Engineer: The target is RNA polymerase from Bacilli, possibly just one domain of it, with this sequence: MKIAFKELRKTPFEVKASVKNLKKTYKIQLKLANLQEMFSEDVSDKVDQEVEKTEEEQLKEEIAKNQRNITKTEKAMEGLDSVTEYVVDMLKLKESEADKLEELSQEEVMAIAQRLNMRLMGMTEAEIEETLAESDDDEGLE

The starting minibinder is: DRRRLFREIRRLRREYRRAMREYRRLAASSGPSSSSSPLLFVLLFEVAIYFFVRVAPALAAYRAQ

Backbone model:
Amino acid sequence: MKIAFKELRKTPFEVKASVKNLKKTYKIQLKLANLQEMFSEDVSDKVDQEVEKTEEEQLKEEIAKNQRNITKTEKAMEGLDSVTEYVVDMLKLKESEADKLEELSQEEVMAIAQRLNMRLMGMTEAEIEETLAESDDDEGLE
Amino acid sequence: DRRRLFREIRRLRREYRRAMREYRRLAASSGPSSSSSPLLFVLLFEVAIYFFVRVAPALAAYRAQ
């Protein structure tokens, strides 16, 4: 299939919907699912005590919160690196194109990866564009 | 069925767009020198992977159609 990312180069990329490329797409889906599960577990461990906390307890909680935030940041960076590698590998980016990818925002990199995901799984560009359309009216039927 | 799966994917994209608007509002209010920049980085990643992960079963079923 052909897919265009003007932020990386003017001409479209050629990406085959091969078994190899589908496996890579499933692998990144699974990796991100594992990361999402880890992020959700941090929320589920919150236990509020009605009892007043000592200064020592407050400090311990603050240290633990800071450690969790550091861990989340490290995992998010690792996840973004994995997504970046997925894009480089799927599009077979040359060094200059990969450098441009590294200059993009996190939002832009994730958007590229998401569009690759949708196209490889069988959505057409027209269908993807239709998912971007917002209509207040289409929710009421079946 | 293909039409139901398409509507599910569109619903998830709508949720993602709402979450992204909230992220941008928070980022704008925090300013460029905010000490919460690592938290905004993580938040954006969480929003992006939420959509990526939630759409995957619908995409797999869509492909099978």

Analyst: Nothing here is measured in a lab: the structures are computed, and each effect is judged by how a model rates the predicted interface.

Engineer: The first candidate is F6Y. What does the binder's Phe6 touch, and how does the substitution fare?

Analyst: Phe6, on helix 1, rests against the target's Met123, Glu127, Glu130 and Thr131. The candidate ranks worse and has no reliable placement on the target. The added hydroxyl may be hard to accommodate there, but there are no contacts to confirm that.

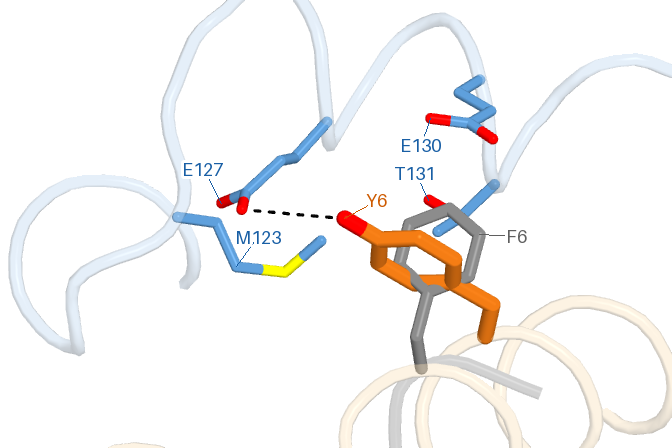
F6Y beside target Met123, Glu127, Glu130 and Thr131, with the old side chain gray, the new one orange and target residues blue. Each close-up shows one of several predicted models, with close polar atoms joined by dashes; the discussion ignores those that don't recur across predictions.

Engineer: What about L59I, on helix 2?

Analyst: Leu59 nestles among the target's Asn117, Met118, Met121 and Met123. Isoleucine makes a poorer predicted binder, with an uncertain pose. It is just as hydrophobic, so shape is the likely issue: it branches closer to the backbone.

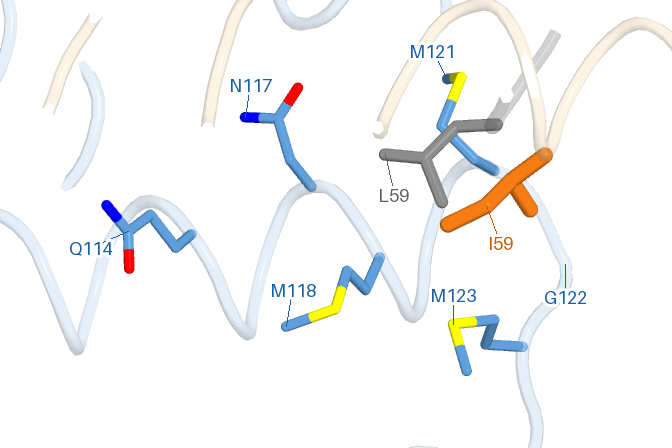
L59I with target Asn117, Met118, Met121 and Met123.

Engineer: And F6L+A56S?

Analyst: Phe6 has the contacts just described, and Ala56, on helix 2, touches the target's Gln29. This pair ranks better and becomes the template. Leu6 keeps only Glu127, Ser56 stays against Gln29, and the binder's Ile9 gains Thr131, while its Arg13 loses Met118 and a hydrogen bond to Thr131. A smaller residue at 6 may let helix 1 settle differently, but neither substitution can be credited alone.

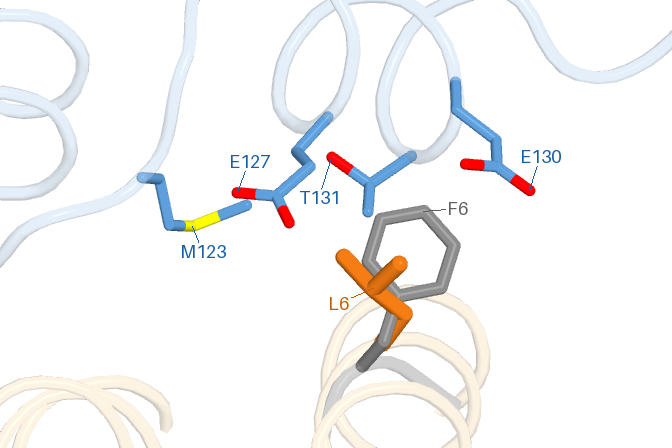
F6L with target Met123, Glu127, Glu130 and Thr131.

Engineer: What does R10N+R63M do to that template?

Analyst: Arg10, on helix 1, lies against the target's Thr131 and forms a salt bridge with Glu134. Arg63, near the end of helix 2, touches the target's Leu22 and Met121. The candidate ranks far worse, and no dependable pose emerges. Removing two positive charges facing an acidic target could be costly, though their effects can't be separated.

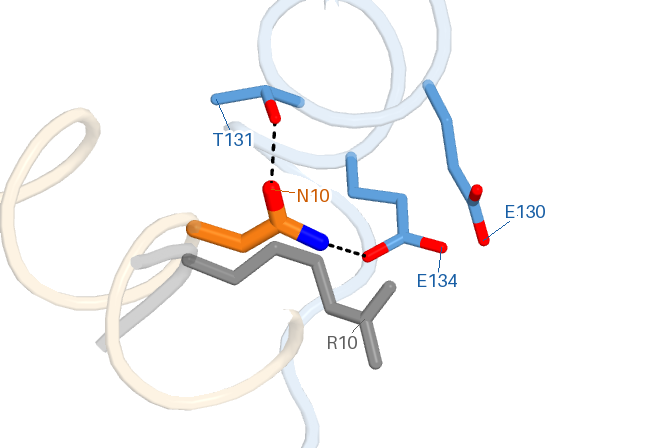
R10N with target Glu130, Thr131 and Glu134.

Engineer: How does F51A fare?

Analyst: Phe51, on helix 2, covers the target's Gln114 and Met118. The substitution is predicted to be strongly deleterious. Alanine only grazes Gln114, and the salt bridge from binder Glu46 to target Lys72 disappears, although Arg13 regains its hydrogen bond to Thr131. A methyl group probably leaves bare the surface that the ring buried.

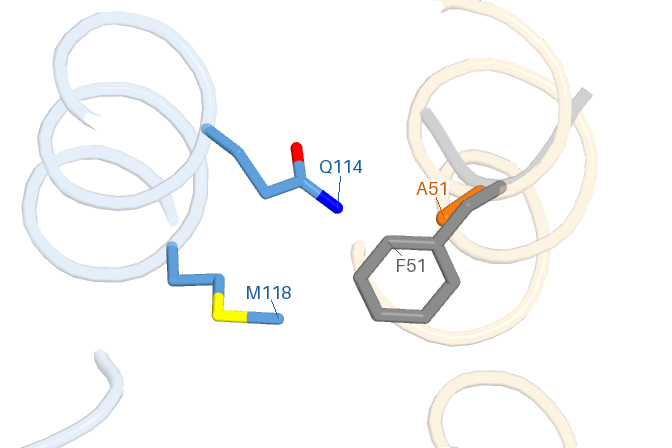
F51A with target Gln114 and Met118.

Engineer: What happens with R63Y?

Analyst: This again replaces the arginine lying against the target's Leu22 and Met121. It is a much poorer predicted binder, and its position on the target is unresolved. A rigid ring may be no substitute for a flexible, positively charged chain here.

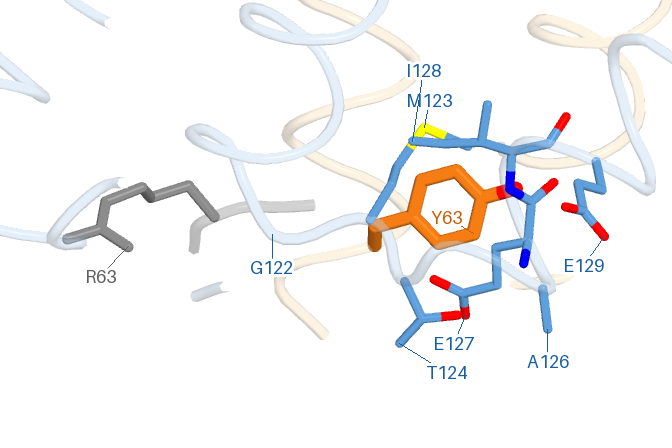
R63Y laid onto the earlier design's pose, with target Gly122, Met123, Thr124 and Glu127.

Engineer: And R13I+Y16F, both on helix 1?

Analyst: Arg13 hydrogen-bonds to the backbone of the target's Thr131 and leans on Leu132, while Tyr16 just brushes Glu107. The pair ranks far worse. Ile13 touches Thr131, and Phe16 skims Gln114. Helix 2 gains some packing, but the binder's Arg2 and Leu6 lose Glu127, and Ile9 loses Met123. The start of helix 1 seems to loosen, through either substitution or both.

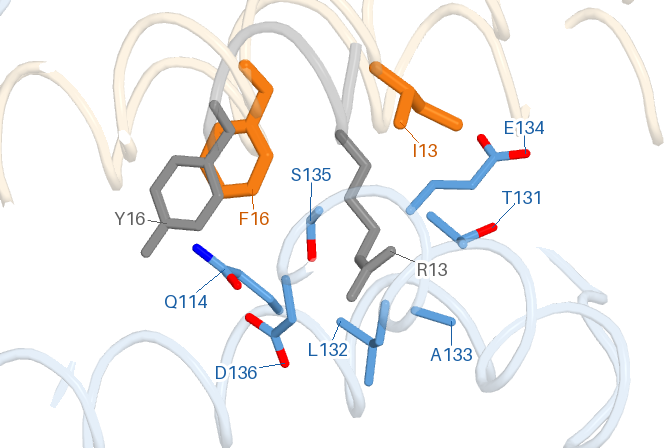
R13I and Y16F with target Gln114, Thr131 and Leu132.

Engineer: What about R13F+A48S?

Analyst: Arg13 has those same contacts with Thr131 and Leu132, and Ala48, on helix 2, sits against the target's Met110. The combination is predicted to be deleterious. Phe13 reaches Met118, Thr131 and Leu132, and Ser48 keeps Met110, but the salt bridge from binder Arg2 to Glu127 goes. The ring could be displacing helix 1, or serine's hydroxyl could suit the methionine poorly.

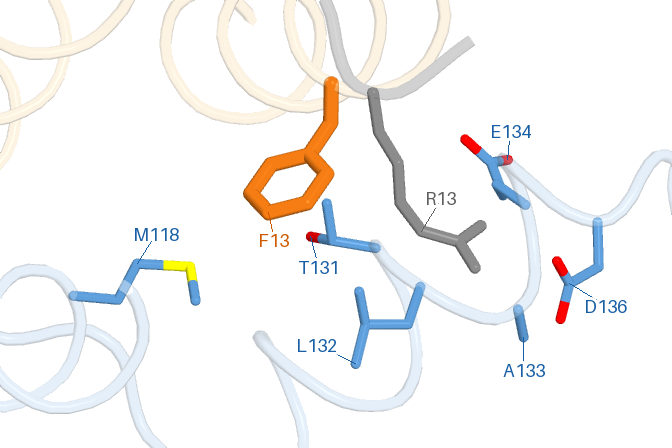
R13F with target Met118, Thr131 and Leu132.

Engineer: How does R21I+V53W compare?

Analyst: Arg21, on helix 1, makes no lasting contact. Val53, on helix 2, fits against the target's Leu32, Ala33 and Gln36. The candidate ranks much worse. Ile21 also stays clear of the target, Trp53 loses Leu32, and the neighboring Phe52 loses the target's Ile28 and Gln29 while gaining Met110. Tryptophan may be too large for this spot, though R21I could contribute.

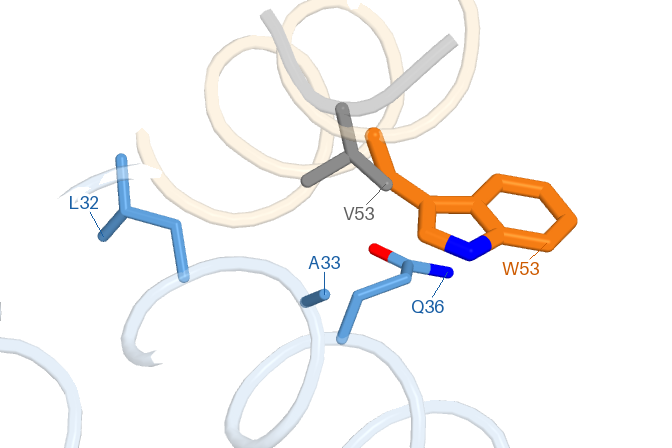
V53W with target Leu32, Ala33 and Gln36.

Engineer: And M20E?

Analyst: Met20, on helix 1, makes only glancing contact with the target's Glu107. The result is a far poorer predicted binder. Glu20 puts a negative charge beside Glu107, and the binder's Leu44 and Phe52 lose Gln106 and Ile28, respectively. Repulsion is the likely cause, so even a peripheral residue can matter through its charge.

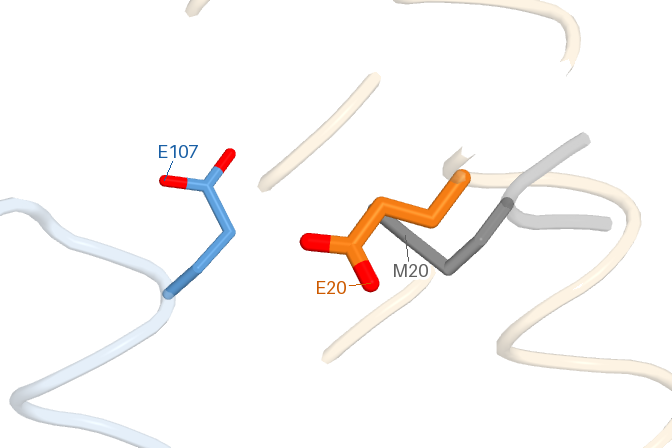
M20E with target Glu107.

Engineer: What does R3Y do?

Analyst: Arg3, at the start of helix 1, has no consistent partner on the target. Replacing it is predicted to be strongly deleterious. Tyr3 has no partner either, yet the binder shifts: its Arg2 and Leu6 leave Glu127, Ile9 leaves Met123, and Arg13 pairs with Glu130. Local contacts don't explain this, although weaker long-range attraction to the acidic target might.

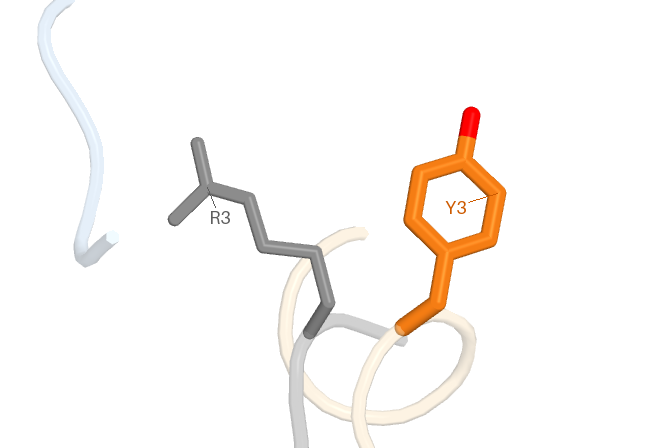
R3Y with the old binder laid onto the new pose and no target residue near enough to draw.

Engineer: How about L59F?

Analyst: Leu59 still occupies the site formed by the target's Asn117, Met118, Met121 and Met123. Phenylalanine ranks far worse. It keeps only Met123 and picks up Glu127, while the pose moves and the start of helix 1 loses its contacts with both. Together with L59I, this suggests a site that fits leucine's particular size and shape.

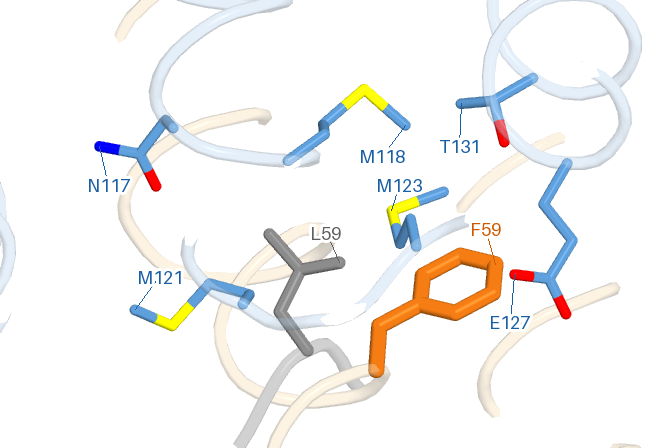
L59F with target Asn117, Met118, Met121, Met123 and Glu127.

Engineer: And R21S+Y50H?

Analyst: Arg21 has no stable target contact, and Tyr50, on helix 2, only brushes the target's Gln36. This candidate is a poorer predicted binder. Neither new residue holds a contact, and the hydrogen bond from binder Tyr62 to target Glu127 is lost. The contacts offer little explanation, but another positive charge is gone.

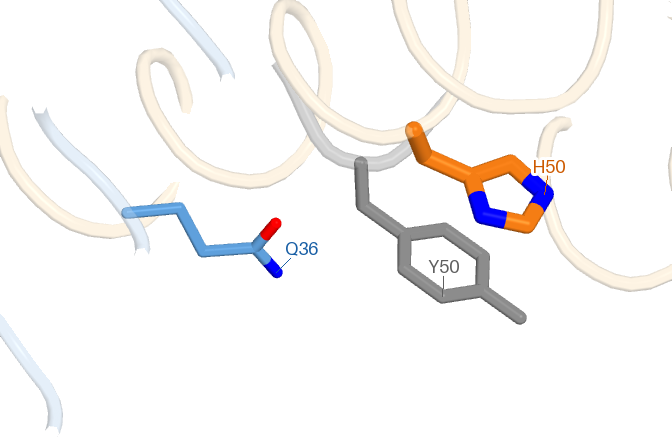
Y50H with target Gln36.

Engineer: What comes of L6F+R17M?

Analyst: Leu6 touches the target's Glu127, and Arg17, also on helix 1, lightly contacts Glu134. The pair ranks worse. Phe6 recovers its original contacts with Met123, Glu127, Glu130 and Thr131, but binder Ile9 loses Thr131, and Met17 reaches nothing. That fits a preference for leucine at 6, though losing the charge at 17 could equally be responsible.

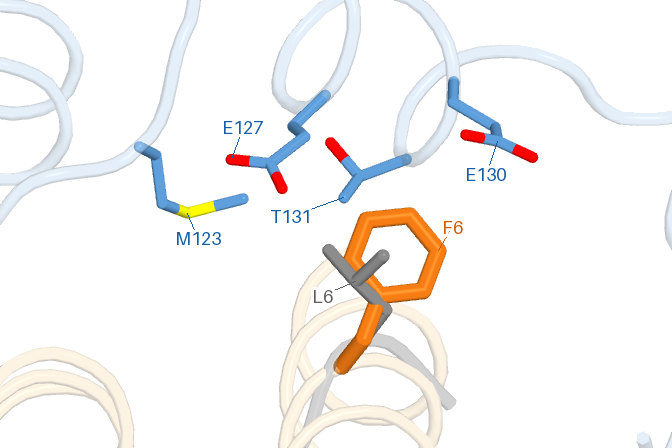
L6F with target Met123, Glu127, Glu130 and Thr131.

Engineer: What about R13H?

Analyst: Arg13 still bonds to the target's Thr131 backbone and rests on Leu132. Histidine is predicted to be beneficial, so this candidate becomes the template. His13 keeps Leu132 without the hydrogen bond, and binder Leu6 gains Met123. A compact polar ring may let helix 1 seat more comfortably. The earlier isoleucine and phenylalanine came with other substitutions, so they aren't clean comparisons.

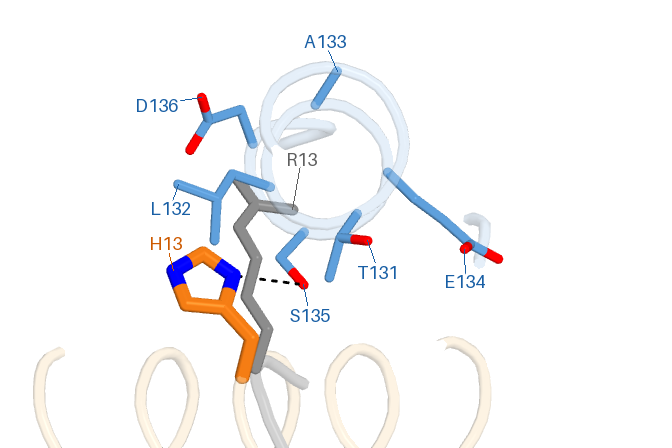
R13H with target Thr131, Leu132 and Glu134.

Engineer: And H13Y+E46Q on that template?

Analyst: His13 touches the target's Leu132. Glu46, on helix 2, lies against Phe39 and forms a salt bridge with Lys72. The candidate ranks worse. Tyr13 adds Thr131, and Gln46 keeps Phe39 but loses the salt bridge. The binder's Leu6, Ile9 and Leu59 lose Met123, Thr131 and Asn117, respectively. Either the larger ring or the missing charge pair could account for the drop.

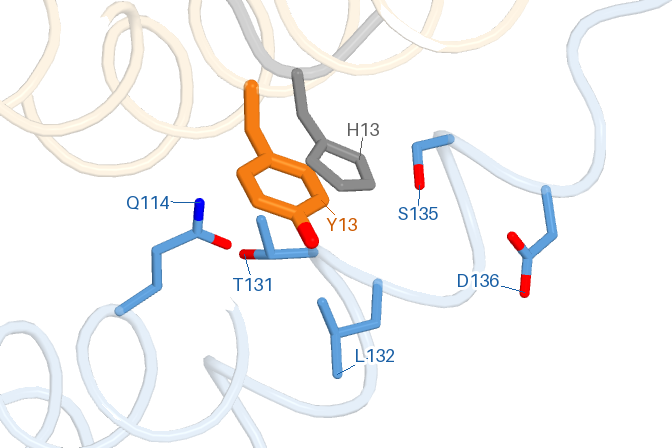
H13Y with target Gln114, Thr131 and Leu132.

Engineer: How does P57R fare?

Analyst: Pro57 sits within helix 2 and makes no regular contact with the target. Arginine gives a better predicted binder and is carried forward in the template. It only skims the target's Ala33 and Gln36, but farther away the binder's Arg2 bonds to the Gly122 backbone, Leu6 trades Met123 for Thr131, and Arg10 pairs with Asp138. A couple of helix 2 contacts lapse. Removing a proline may steady the helix, and the added charge may complement the target.

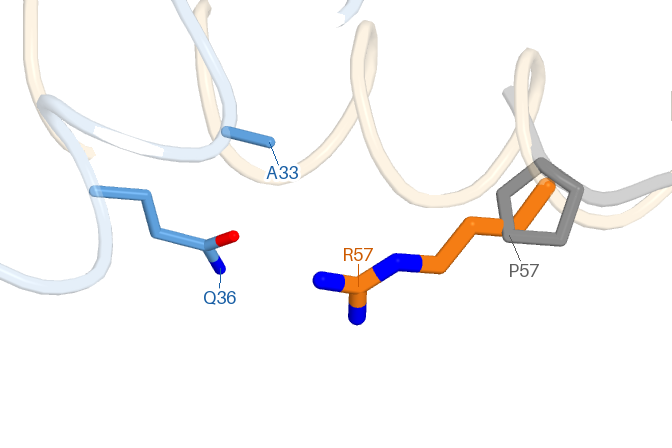
P57R with target Ala33 and Gln36.

Engineer: What does Y50H do on its own?

Analyst: Tyr50 is still only in light contact with the target's Gln36. The substitution is predicted to be neutral, and the template stays. His50 hydrogen-bonds to Gln36, perhaps gaining little over bonding to water. This points toward R21S in the earlier pair, although the template has changed since then.

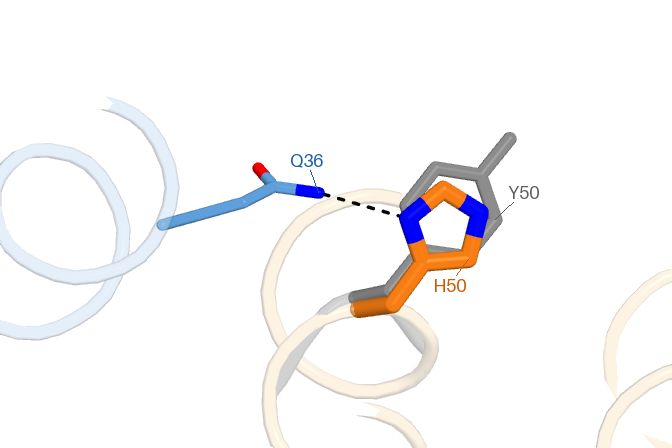
Y50H with target Gln36.

Engineer: And E15Q+R63K?

Analyst: Glu15, on helix 1, has no persistent target contact. Arg63 now rests on the target's Met121 and hydrogen-bonds to its backbone. The candidate ranks about the same, so the template is kept. Gln15 remains free, and Lys63 stays against Met121 without the hydrogen bond, while binder Arg10 loses its salt bridge to Asp138. Unlike methionine and tyrosine, lysine preserves the positive charge at 63, which may be why the pair is tolerated.

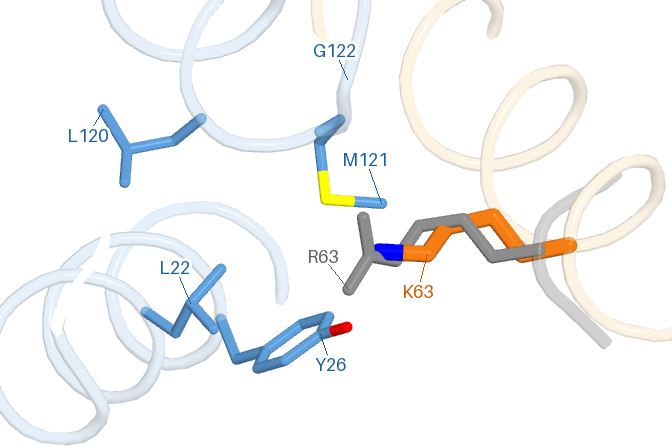
R63K with target Leu22, Tyr26, Leu120, Met121 and Gly122.

Engineer: Which design is best overall?

Analyst: The template carrying F6L+R13H+A56S+P57R ranks far better than the start, and its interface is predicted with confidence. Its Ser56 hydrogen-bonds to the target's Asn117 as well as touching Gln29. The sequence is: DRRRLLREIRRLHREYRRAMREYRRLAASSGPSSSSSPLLFVLLFEVAIYFFVRVSRALAAYRAQ

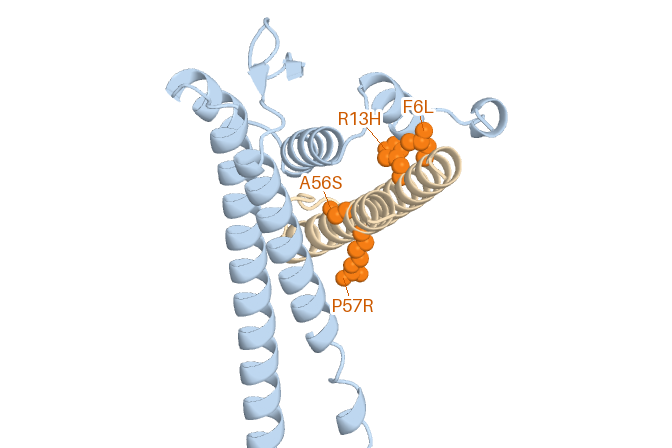
The final complex, with the target pale blue, the binder pale orange and side chains that differ from the start as orange spheres.

Engineer: So what does this target want from a binder?

Analyst: The predictions favor a hydrophobic face on helix 2. The binder's Phe41, Val42, Phe45, Ile49 and Phe52 cover a target surface that includes Leu32, Leu35, Phe39, Ala76, Leu80 and Met110, though none of these binder residues is tested by substitution. Single substitutions support a large side chain at 51, over the target's Gln114 and Met118, and leucine at 59, among its methionines. Valine at 53 and alanine at 48 look worth keeping, on evidence from pairs only.

On helix 1, the predictions favor histidine at 13 against the target's Leu132 and, less certainly, leucine at 6, with Ile9 beside Met123 and Thr131. The binder's arginines at 2, 10, 14, 17 and 24 meet the target's acidic Glu127, Asp138, Glu134 and Glu107. Arginine is also favored over proline at 57, position 63 appears to need a flexible positive side chain, and 50 accepts tyrosine or histidine.

The changes to avoid are a negative charge at 20, a truncated side chain at 51, isoleucine or phenylalanine at 59, tyrosine at 3, 6 or 63, and probably great bulk at 53. The predictions also argue for caution in swapping arginines for neutral residues, even where they touch nothing, with histidine at 13 as the exception.